# Minibinder mutations against an Enterococcus MPN domain-containing protein

The target is an MPN domain-containing protein from Enterococcus.

Target sequence: MSNYQIKDGIQSYEAMNAQEHLLAATADQLSNKELIELALELSPIEAAEVALTINNVQEITWLIDDIDKPNSVQMQAMFELCRRYCLSSLKKSAPIASSFELAQRLIGEMSHLTQENFLLLTLDTKNKLIKQHTLFIGTLNQAIVHPRDIFRQALLDNAARIICVHNHPSGHPAPSTNDHAVTKRINIVGQEIGIPLLDHLIIGDNHYFSYAEETDYLQ

Starting binder sequence: MSENNTEKMRGFLERLRELYEKAERGEGAEEIKEVFEEMAEMFLDDEMADASEEEKQKFRDEYEKLIQ

Here is the predicted structure of the unmutated complex.
């Protein structure tokens, strides 16, 4: 997202690109899209498309393996991408300790998405991730996001608990009234079936909303 | 980056690819750390060779935060 500032035309408002972001911060503060822009020297649109296709460390390592004689900026981006995808795999196996830590990973994975994606994370009795499912893509509402589909998958995974996640392509994680209604429905069914909803996270650009942190709906 | 260092980088990437299945099972954390330590030291020695010791130490401190 560009910062707007008029000086000698429009260039200064749109001037904070990925390279300028890296100069102002460290690589760990850039999104996956920004890191891909830098590593592969792609346009923001091309990098967003690539970011949508990369799912694991093997895929990213193959893409960056073709880079011949990377410069310092490319090296920093390549290093952080590899680290991030490796740690993401390791953290999927570790107990999920907090909504904040989970949200930081998900911001990196989801903030560039152009449609709403609804994810189900199934957890065991130790809060370790069993599986991450993308259950729905597109405009989310009560008719599409239904507890029967969520808990069917949770039962198939032998989940002890679940976390729900979705993104807002607008970048603003504030919940809608539909989000509230869906969350309350999932919470009620989860309590009755014995697979509680631990949290519902809404992911924006660099921000998130947690129902567990911000509401009493899941109590 | 020299041709030798480019080949070293490709070697690191290959090691990470080989460790992927272990990582998905929650295994291999120490081996993965070793790969990143070697990559970070290569980067410090080659791409930051002209950097001050203060800049190098800042990179190391940030790296330590990232790998826990």
């Amino acid at each position: 997202m560009s910062n707007y500032q008029i000086k000698d035309g429009i260039q200064s408002y749109e001037a904070m690109n990925a390279q300028e972001h890296l100069l102002a911060a460290t690589a760990d503060q850039l999104s996956n899209k920004e890191l891909i822009e830098l590593a592969l020297e792609l346009s923001p649109i091309e990098a967003a498309e690539v970011a949508l296709t990369i799912n694991n460390v093997q895929e990213i390592t193959w893409l960056i393996d073709d880079i011949d004689k990377p410069n310092s900026v490319q090296m920093q981006a390549m290093f952080e991408l590899c680290r991030r995808y490796c740690l993401s795999s390791l953290k999927k196996s570790a107990p999920i300790a907090s909504s904040f830590e989970l949200a930081q990973r998900l911001i990196g994975e989801m903030s560039h998405l152009t449609q709403e994606n609804f994810l189900l994370l199934t957890l065991d009795t130790k809060n370790k991730l069993i599986k991450q499912h993308t259950l729905f893509i597109g405009t989310l509402n009560q008719a599409i996001v239904h507890p029967r589909d969520i808990f069917r998958q949770a039962l198939l995974d032998n989940a002890a608990r679940i976390i729900c996640v979705h993104n807002h392509p607008s970048g603003h994680p504030a919940p809608s009234t539909n989000d509230h209604a869906v969350t309350k429905r999932i919470n009620i069914v989860g309590q009755e079936i014995g697979i509680p909803l631990l949290d519902h996270l809404i992911i924006g650009d660099n921000h998130y909303f947690s129902y567990a942190e911000e509401t009493d709906y899941l109590q | 980056m020299s041709e030798n260092n480019t080949e070293k980088m490709r070697g690191f990437l290959e090691r990470l690819r080989e460790l992927y299945e272990k990582a998905e099972r929650g295994e291999g954390a120490e081996e993965i750390k070793e790969v990143f330590e070697e990559m970070a030291e290569m980067f410090l020695d080659d791409e930051m060779a002209d950097a001050s010791e203060e800049e190098k130490q800042k990179f190391r401190d940030e790296y330590e935060k990232l790998i826990q």

All structures and effects on binding described here come from computational predictions of the complex, not from measurements.

## The helix 1 arginines and neighbouring helix 2

The first candidate, carrying R10I and R17A in the binder, ranks far lower than the starting design, which is the parent. In the parent, R10 hydrogen-bonds to the backbone of target D65. R17 forms a salt bridge with D65, hydrogen-bonds to target T61 and lies against Q58 and W62. Neither new side chain can make those polar interactions, a likely reason why the candidate cannot be placed reliably on the target.

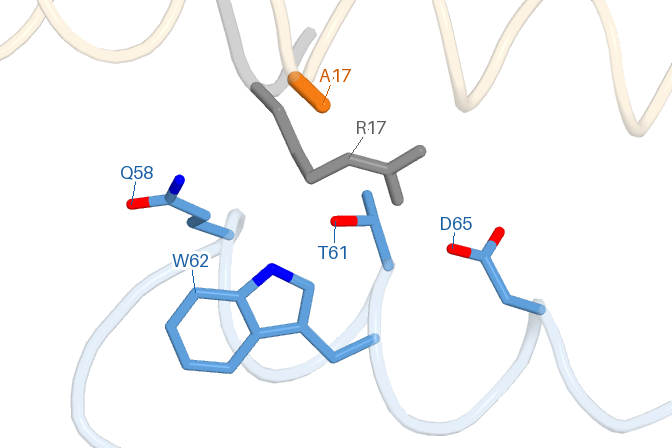
R17A near target Q58, T61, W62 and D65, with the old side chain gray, the new one orange and target residues blue. In every panel, a dashed line is a polar contact in that particular model; the text counts only contacts that most of the models share.

R17L with E47P gives a large predicted loss, again without a dependable binding mode. Leucine retains some nonpolar bulk at position 17 but has no charge to pair with target D65. Binder E47 only grazes target S72 and M75, though proline could distort helix 2, so either mutation may be responsible.

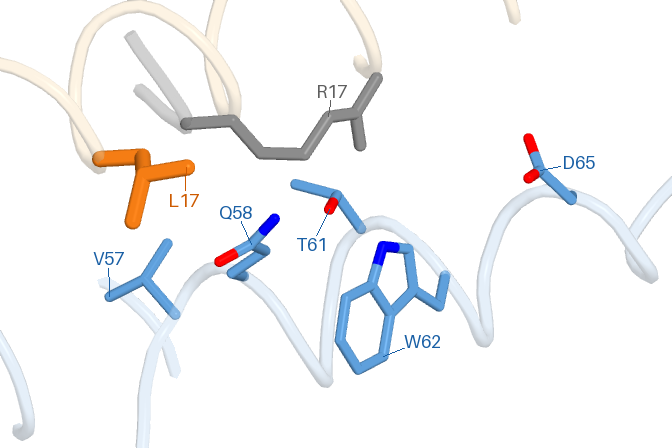
R17L with target V57, Q58, T61, W62 and D65.

The pair R10H and F36A is predicted to be strongly deleterious. Binder F36, on helix 2, rests against target F79, C82, R83 and C86, and alanine would probably leave a gap in this largely nonpolar patch. Histidine may also be too short to reach the D65 backbone as R10 does. The modelled complex is too uncertain to confirm either idea.

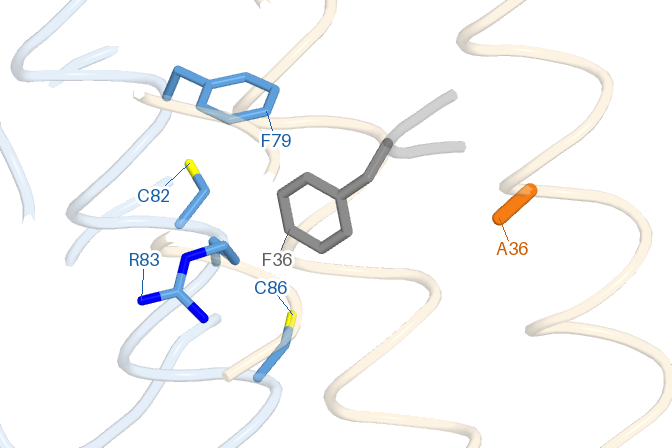
F36A overlaid on the parent's pose, with target F79, C82, R83 and C86.

## The edges of the interface

With E47R and L66E, the binder ranks far lower and has no convincing placement. In the parent, L66 on helix 3 touches target D28 and R83, and its backbone hydrogen-bonds to R83. Glutamate might seem a partner for that arginine, but it removes nonpolar surface and could be repelled by D28. The effect of reversing the charge at position 47 cannot be separated from this.

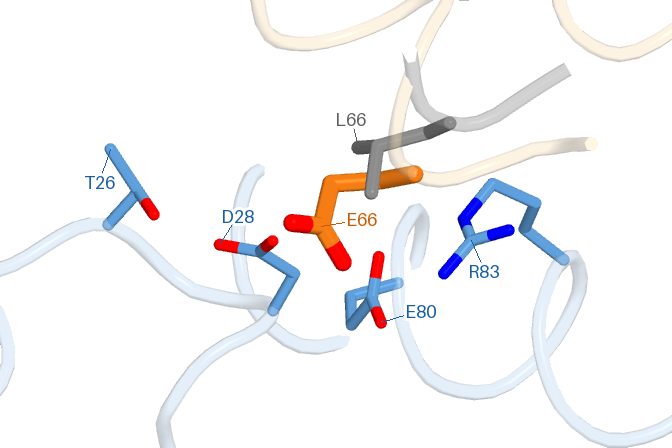
L66E overlaid on the parent's pose, with target T26, D28, E80 and R83.

A predicted loss follows from E24D and E47A, and the pose is uncertain. Binder E24, at the end of helix 1, hydrogen-bonds to target S89 through its side chain and to S93 through its backbone. Aspartate keeps the charge but is shorter, which may disturb this geometry. Alanine at position 47 gives up only a marginal contact.

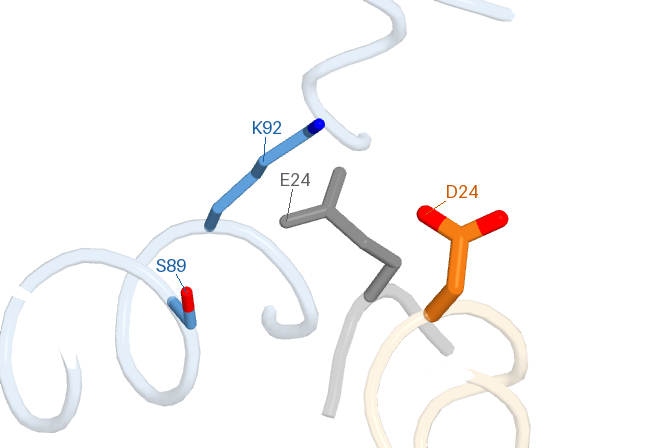
E24D with target S89 and K92.

The candidate combining R10F and L66S ranks lower, with no trustworthy model of the complex. Phenylalanine cannot donate the hydrogen bond that R10 offers to the backbone of target D65, and serine would cover less of target D28 and R83 than leucine does. Either change could account for the result.

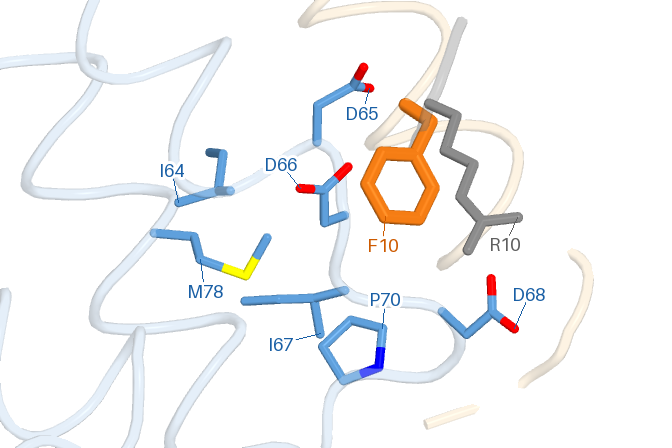
R10F beside target I64, D65, D68 and P70.

## Helix 1 and the turn into helix 2

E3D and R17M together are predicted to be highly deleterious, leaving the binder's position unresolved. E3 lies against target K69, and aspartate keeps its charge with less reach. Methionine is long and flexible like arginine, yet it cannot supply the salt bridge to target D65 or donate hydrogen bonds to T61. This suggests that length alone is insufficient at position 17.

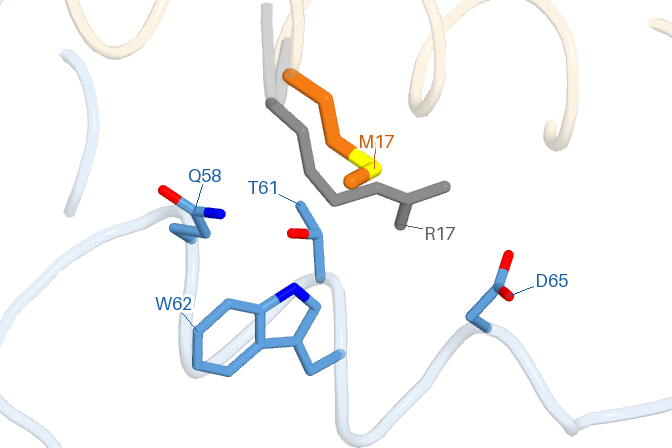
R17M with target Q58, T61, W62 and D65.

Introducing R10L and I32F brings a large predicted loss and no reliable docking. Binder I32, early in helix 2, sits against target C86 and L90, where a rigid aromatic ring may be too bulky. Leucine at position 10 also removes the hydrogen bond to target D65, so crowding is only one possible cause.

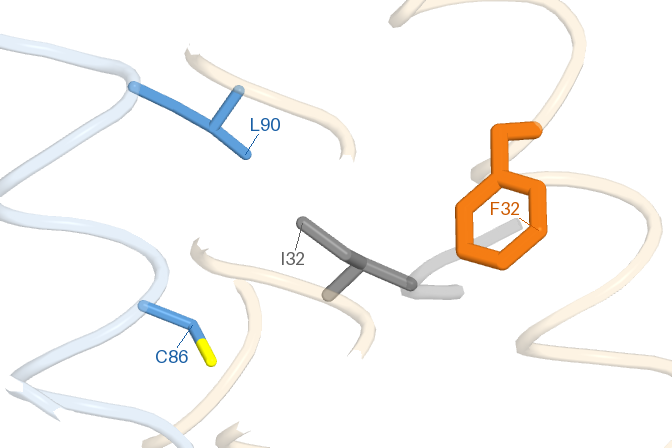
I32F overlaid on the parent's pose, with target C86 and L90.

The double alanine candidate, E24A and I32A, ranks far lower, and its placement is doubtful. It has no side chain able to hydrogen-bond to target S89 and less nonpolar surface to offer C86 and L90. Both candidates that change I32 fare poorly, consistent with a size preference there, although each carries a second mutation.

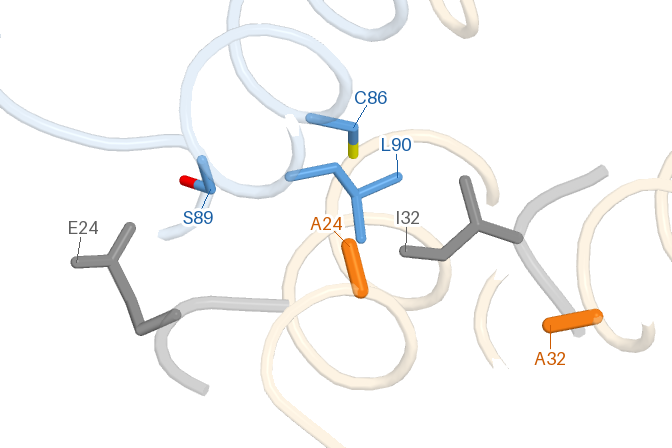
I32A and E24A overlaid on the parent's pose, with target C86, S89 and L90.

For L13V with R17Q, the prediction is a large loss, with no credible bound arrangement. Binder L13 nestles against target T61, I64 and D65, and valine is both shorter and less favorable in a helix. Glutamine can donate hydrogen bonds but cannot form a salt bridge with D65. Alanine, leucine, methionine and glutamine at position 17 all lack that charge, and all appear in candidates that rank far lower.

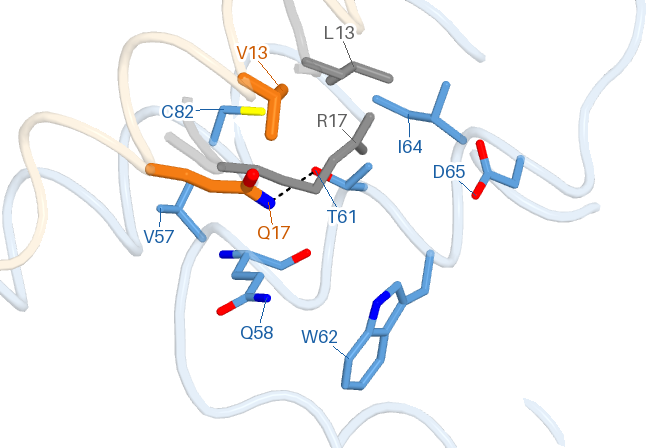
R17Q and L13V with target Q58, T61, W62, I64 and D65.

A23R and E27W are predicted to be strongly deleterious as a pair. In the parent, A23 lies against target L90, while E27, in the loop after helix 1, only brushes it. Two large side chains may crowd this turn, but the candidate's pose is too uncertain to show a clash.

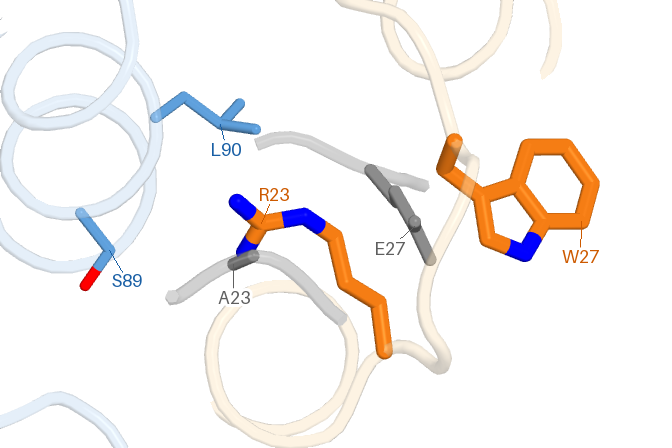
E27W and A23R overlaid on the parent's pose, with target S89 and L90.

## The nonpolar centre

The candidate with F36L and F43L ranks far higher and becomes the parent. L36 keeps the contacts with target C82, R83 and C86 but gives up F79. L43 stays on target M75 and exchanges Q76 for F79. Elsewhere, binder L16 reaches target T61 and M39 reaches C82, while binder M1 leaves target P70 and M75, and A23 leaves L90.

The leucines may let helix 2 fit more closely than the rings do while keeping its face nonpolar. That would also be consistent with the poor result for the candidate containing F36A, since alanine may be too small. Neither leucine is tested alone, so the predicted gain belongs to the pair.

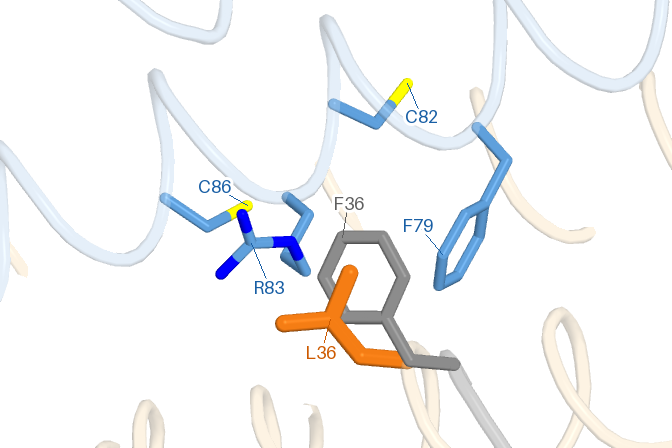
F36L with target F79, C82, R83 and C86.

On this new parent, M39N and E47D produce a large predicted loss and an unreliable pose. Binder M39 lies against target F79 and C82, so asparagine would put a short polar group into a nonpolar patch. E47 now rests on target S72 and M75, which the shorter aspartate may not reach as well.

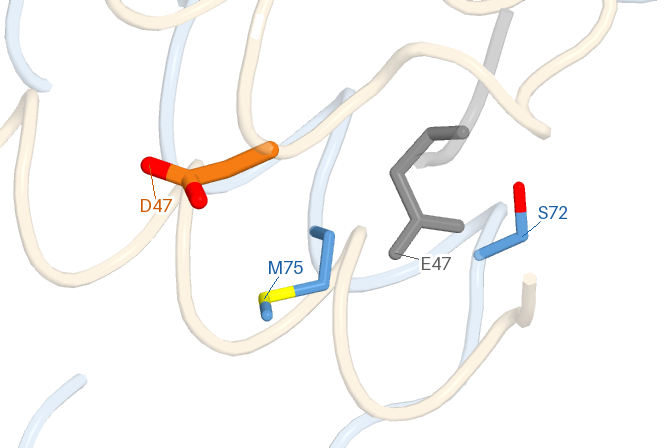
E47D overlaid on the parent's pose, with target S72 and M75.

Combining M9V and L13S makes the binder rank far lower, with no well-supported placement. In the parent, M9 meets target M75 and M78, and L13 meets T61, I64 and D65. Both replacements are smaller and serine is polar, so helix 1 probably loses much of its hydrophobic contact.

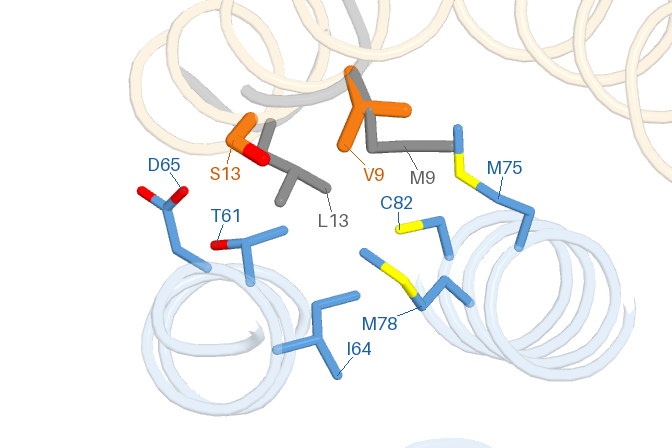
L13S and M9V overlaid on the parent's pose, with target T61, I64, D65, M75 and M78.

## The ends of the helices

Y20L with E24W is predicted to be deleterious, and the binder shifts on the target. In the parent, Y20 hydrogen-bonds to target N56 and lies along N56, V57 and Q58, while E24 hydrogen-bonds to S89. In the candidate, W24 takes over the surface that Y20 occupied, and L20 contacts target V57, I60, T61, C82 and C86. Both hydrogen bonds disappear.

Further along helix 1, binder M9 trades target M78 for P70 and N71, F12 gains M75, and L13 loses T61 and I64. The new nonpolar contacts apparently do not compensate for the lost hydrogen bonds and the displaced helix.

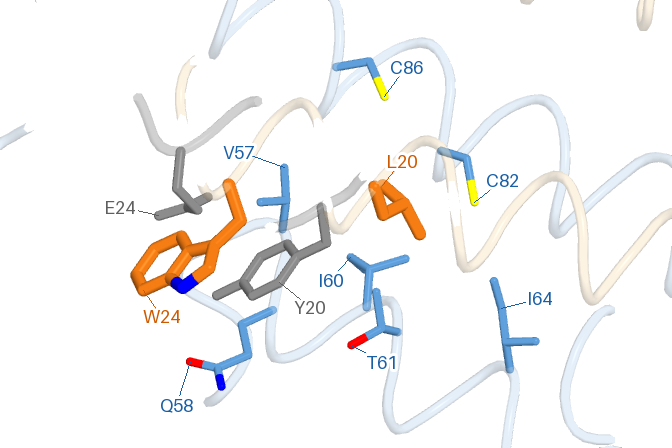
Y20L and E24W, with the old binder overlaid on the new pose, among target V57, Q58, I60, T61, C82 and C86.

E47V and E62K give a predicted gain, and both are carried forward into the next parent. Binder E62, on helix 3, sits close to the like charge of target D28. K62 instead forms a salt bridge with D28 and hydrogen-bonds to the backbone of target A25. V47 keeps contact with target S72 and swaps M75 for Q76.

Binder L66 also regains its contact with target D28 and its backbone hydrogen bond to R83, while binder F59 loses target F79. Turning a repulsion into an attraction is a plausible explanation for the gain, but the two mutations are not tested separately.

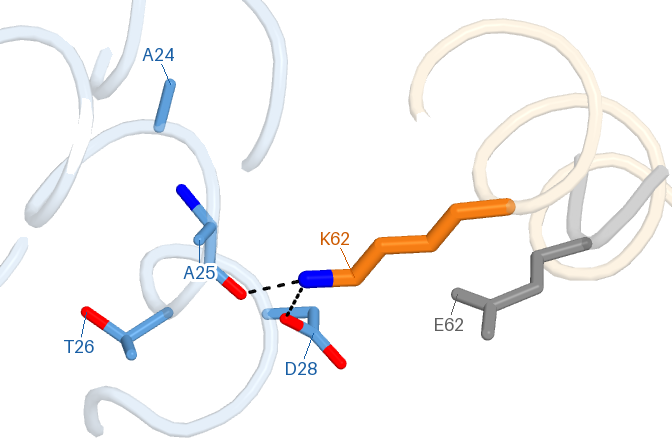
E62K with target A24, A25, T26 and D28.

The candidate bearing E24N and V47N ranks lower, so the parent is retained. N24 preserves the hydrogen bond to target S89, and N47 adds one to S72 while losing contact with Q76. These contacts do not clearly explain the result. The lost nonpolar surface or asparagine's weak preference for helices may contribute.

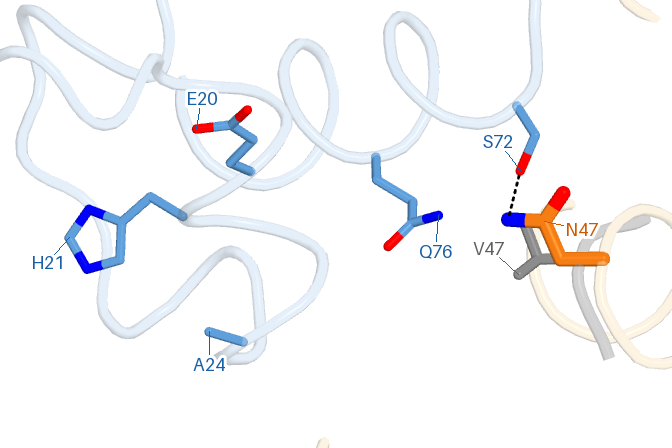
V47N with target E20, H21, A24, S72 and Q76.

## The resulting complex

The best design carries F36L, F43L, E47V and E62K. It ranks far higher than the starting design, and its interface is predicted with confidence.

Final binder sequence: MSENNTEKMRGFLERLRELYEKAERGEGAEEIKEVLEEMAEMLLDDVMADASEEEKQKFRDKYEKLIQ

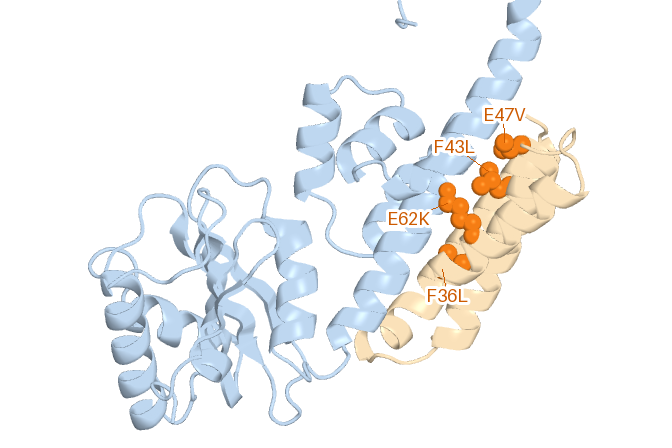
The whole final complex, with the target pale blue, the binder pale orange and the side chains that differ from the start as orange spheres.

## What the target wants from a binder

The predictions favor a nonpolar centre built from medium-sized, mostly aliphatic side chains. On binder helix 2, I32, L36, M39 and L43 cover the target surface formed by M75, F79, C82, C86 and L90, with leucines at 36 and 43 jointly preferred to phenylalanines. On helix 1, M9 meets target M75 and M78, L13 meets T61 and I64, and L16 meets C82 and C86.

Around this centre, the predictions favor positive charges facing the target's aspartates. In the final model, binder R17 pairs with D65, R10 with D65 and D68, and K62 with D28. Binder Y20 and E24 supply hydrogen bonds to target N56 and S89. At the margins, binder V47 lies against target S72 and Q76, and L66 against D28 and R83.

The changes to avoid are replacing the helix 1 arginines, putting very small or polar residues in the centre, adding bulk near target L90, and placing acids beside target D28. Because every candidate changes two positions, these preferences are inferred from paired mutations and remain uncertain for any single residue.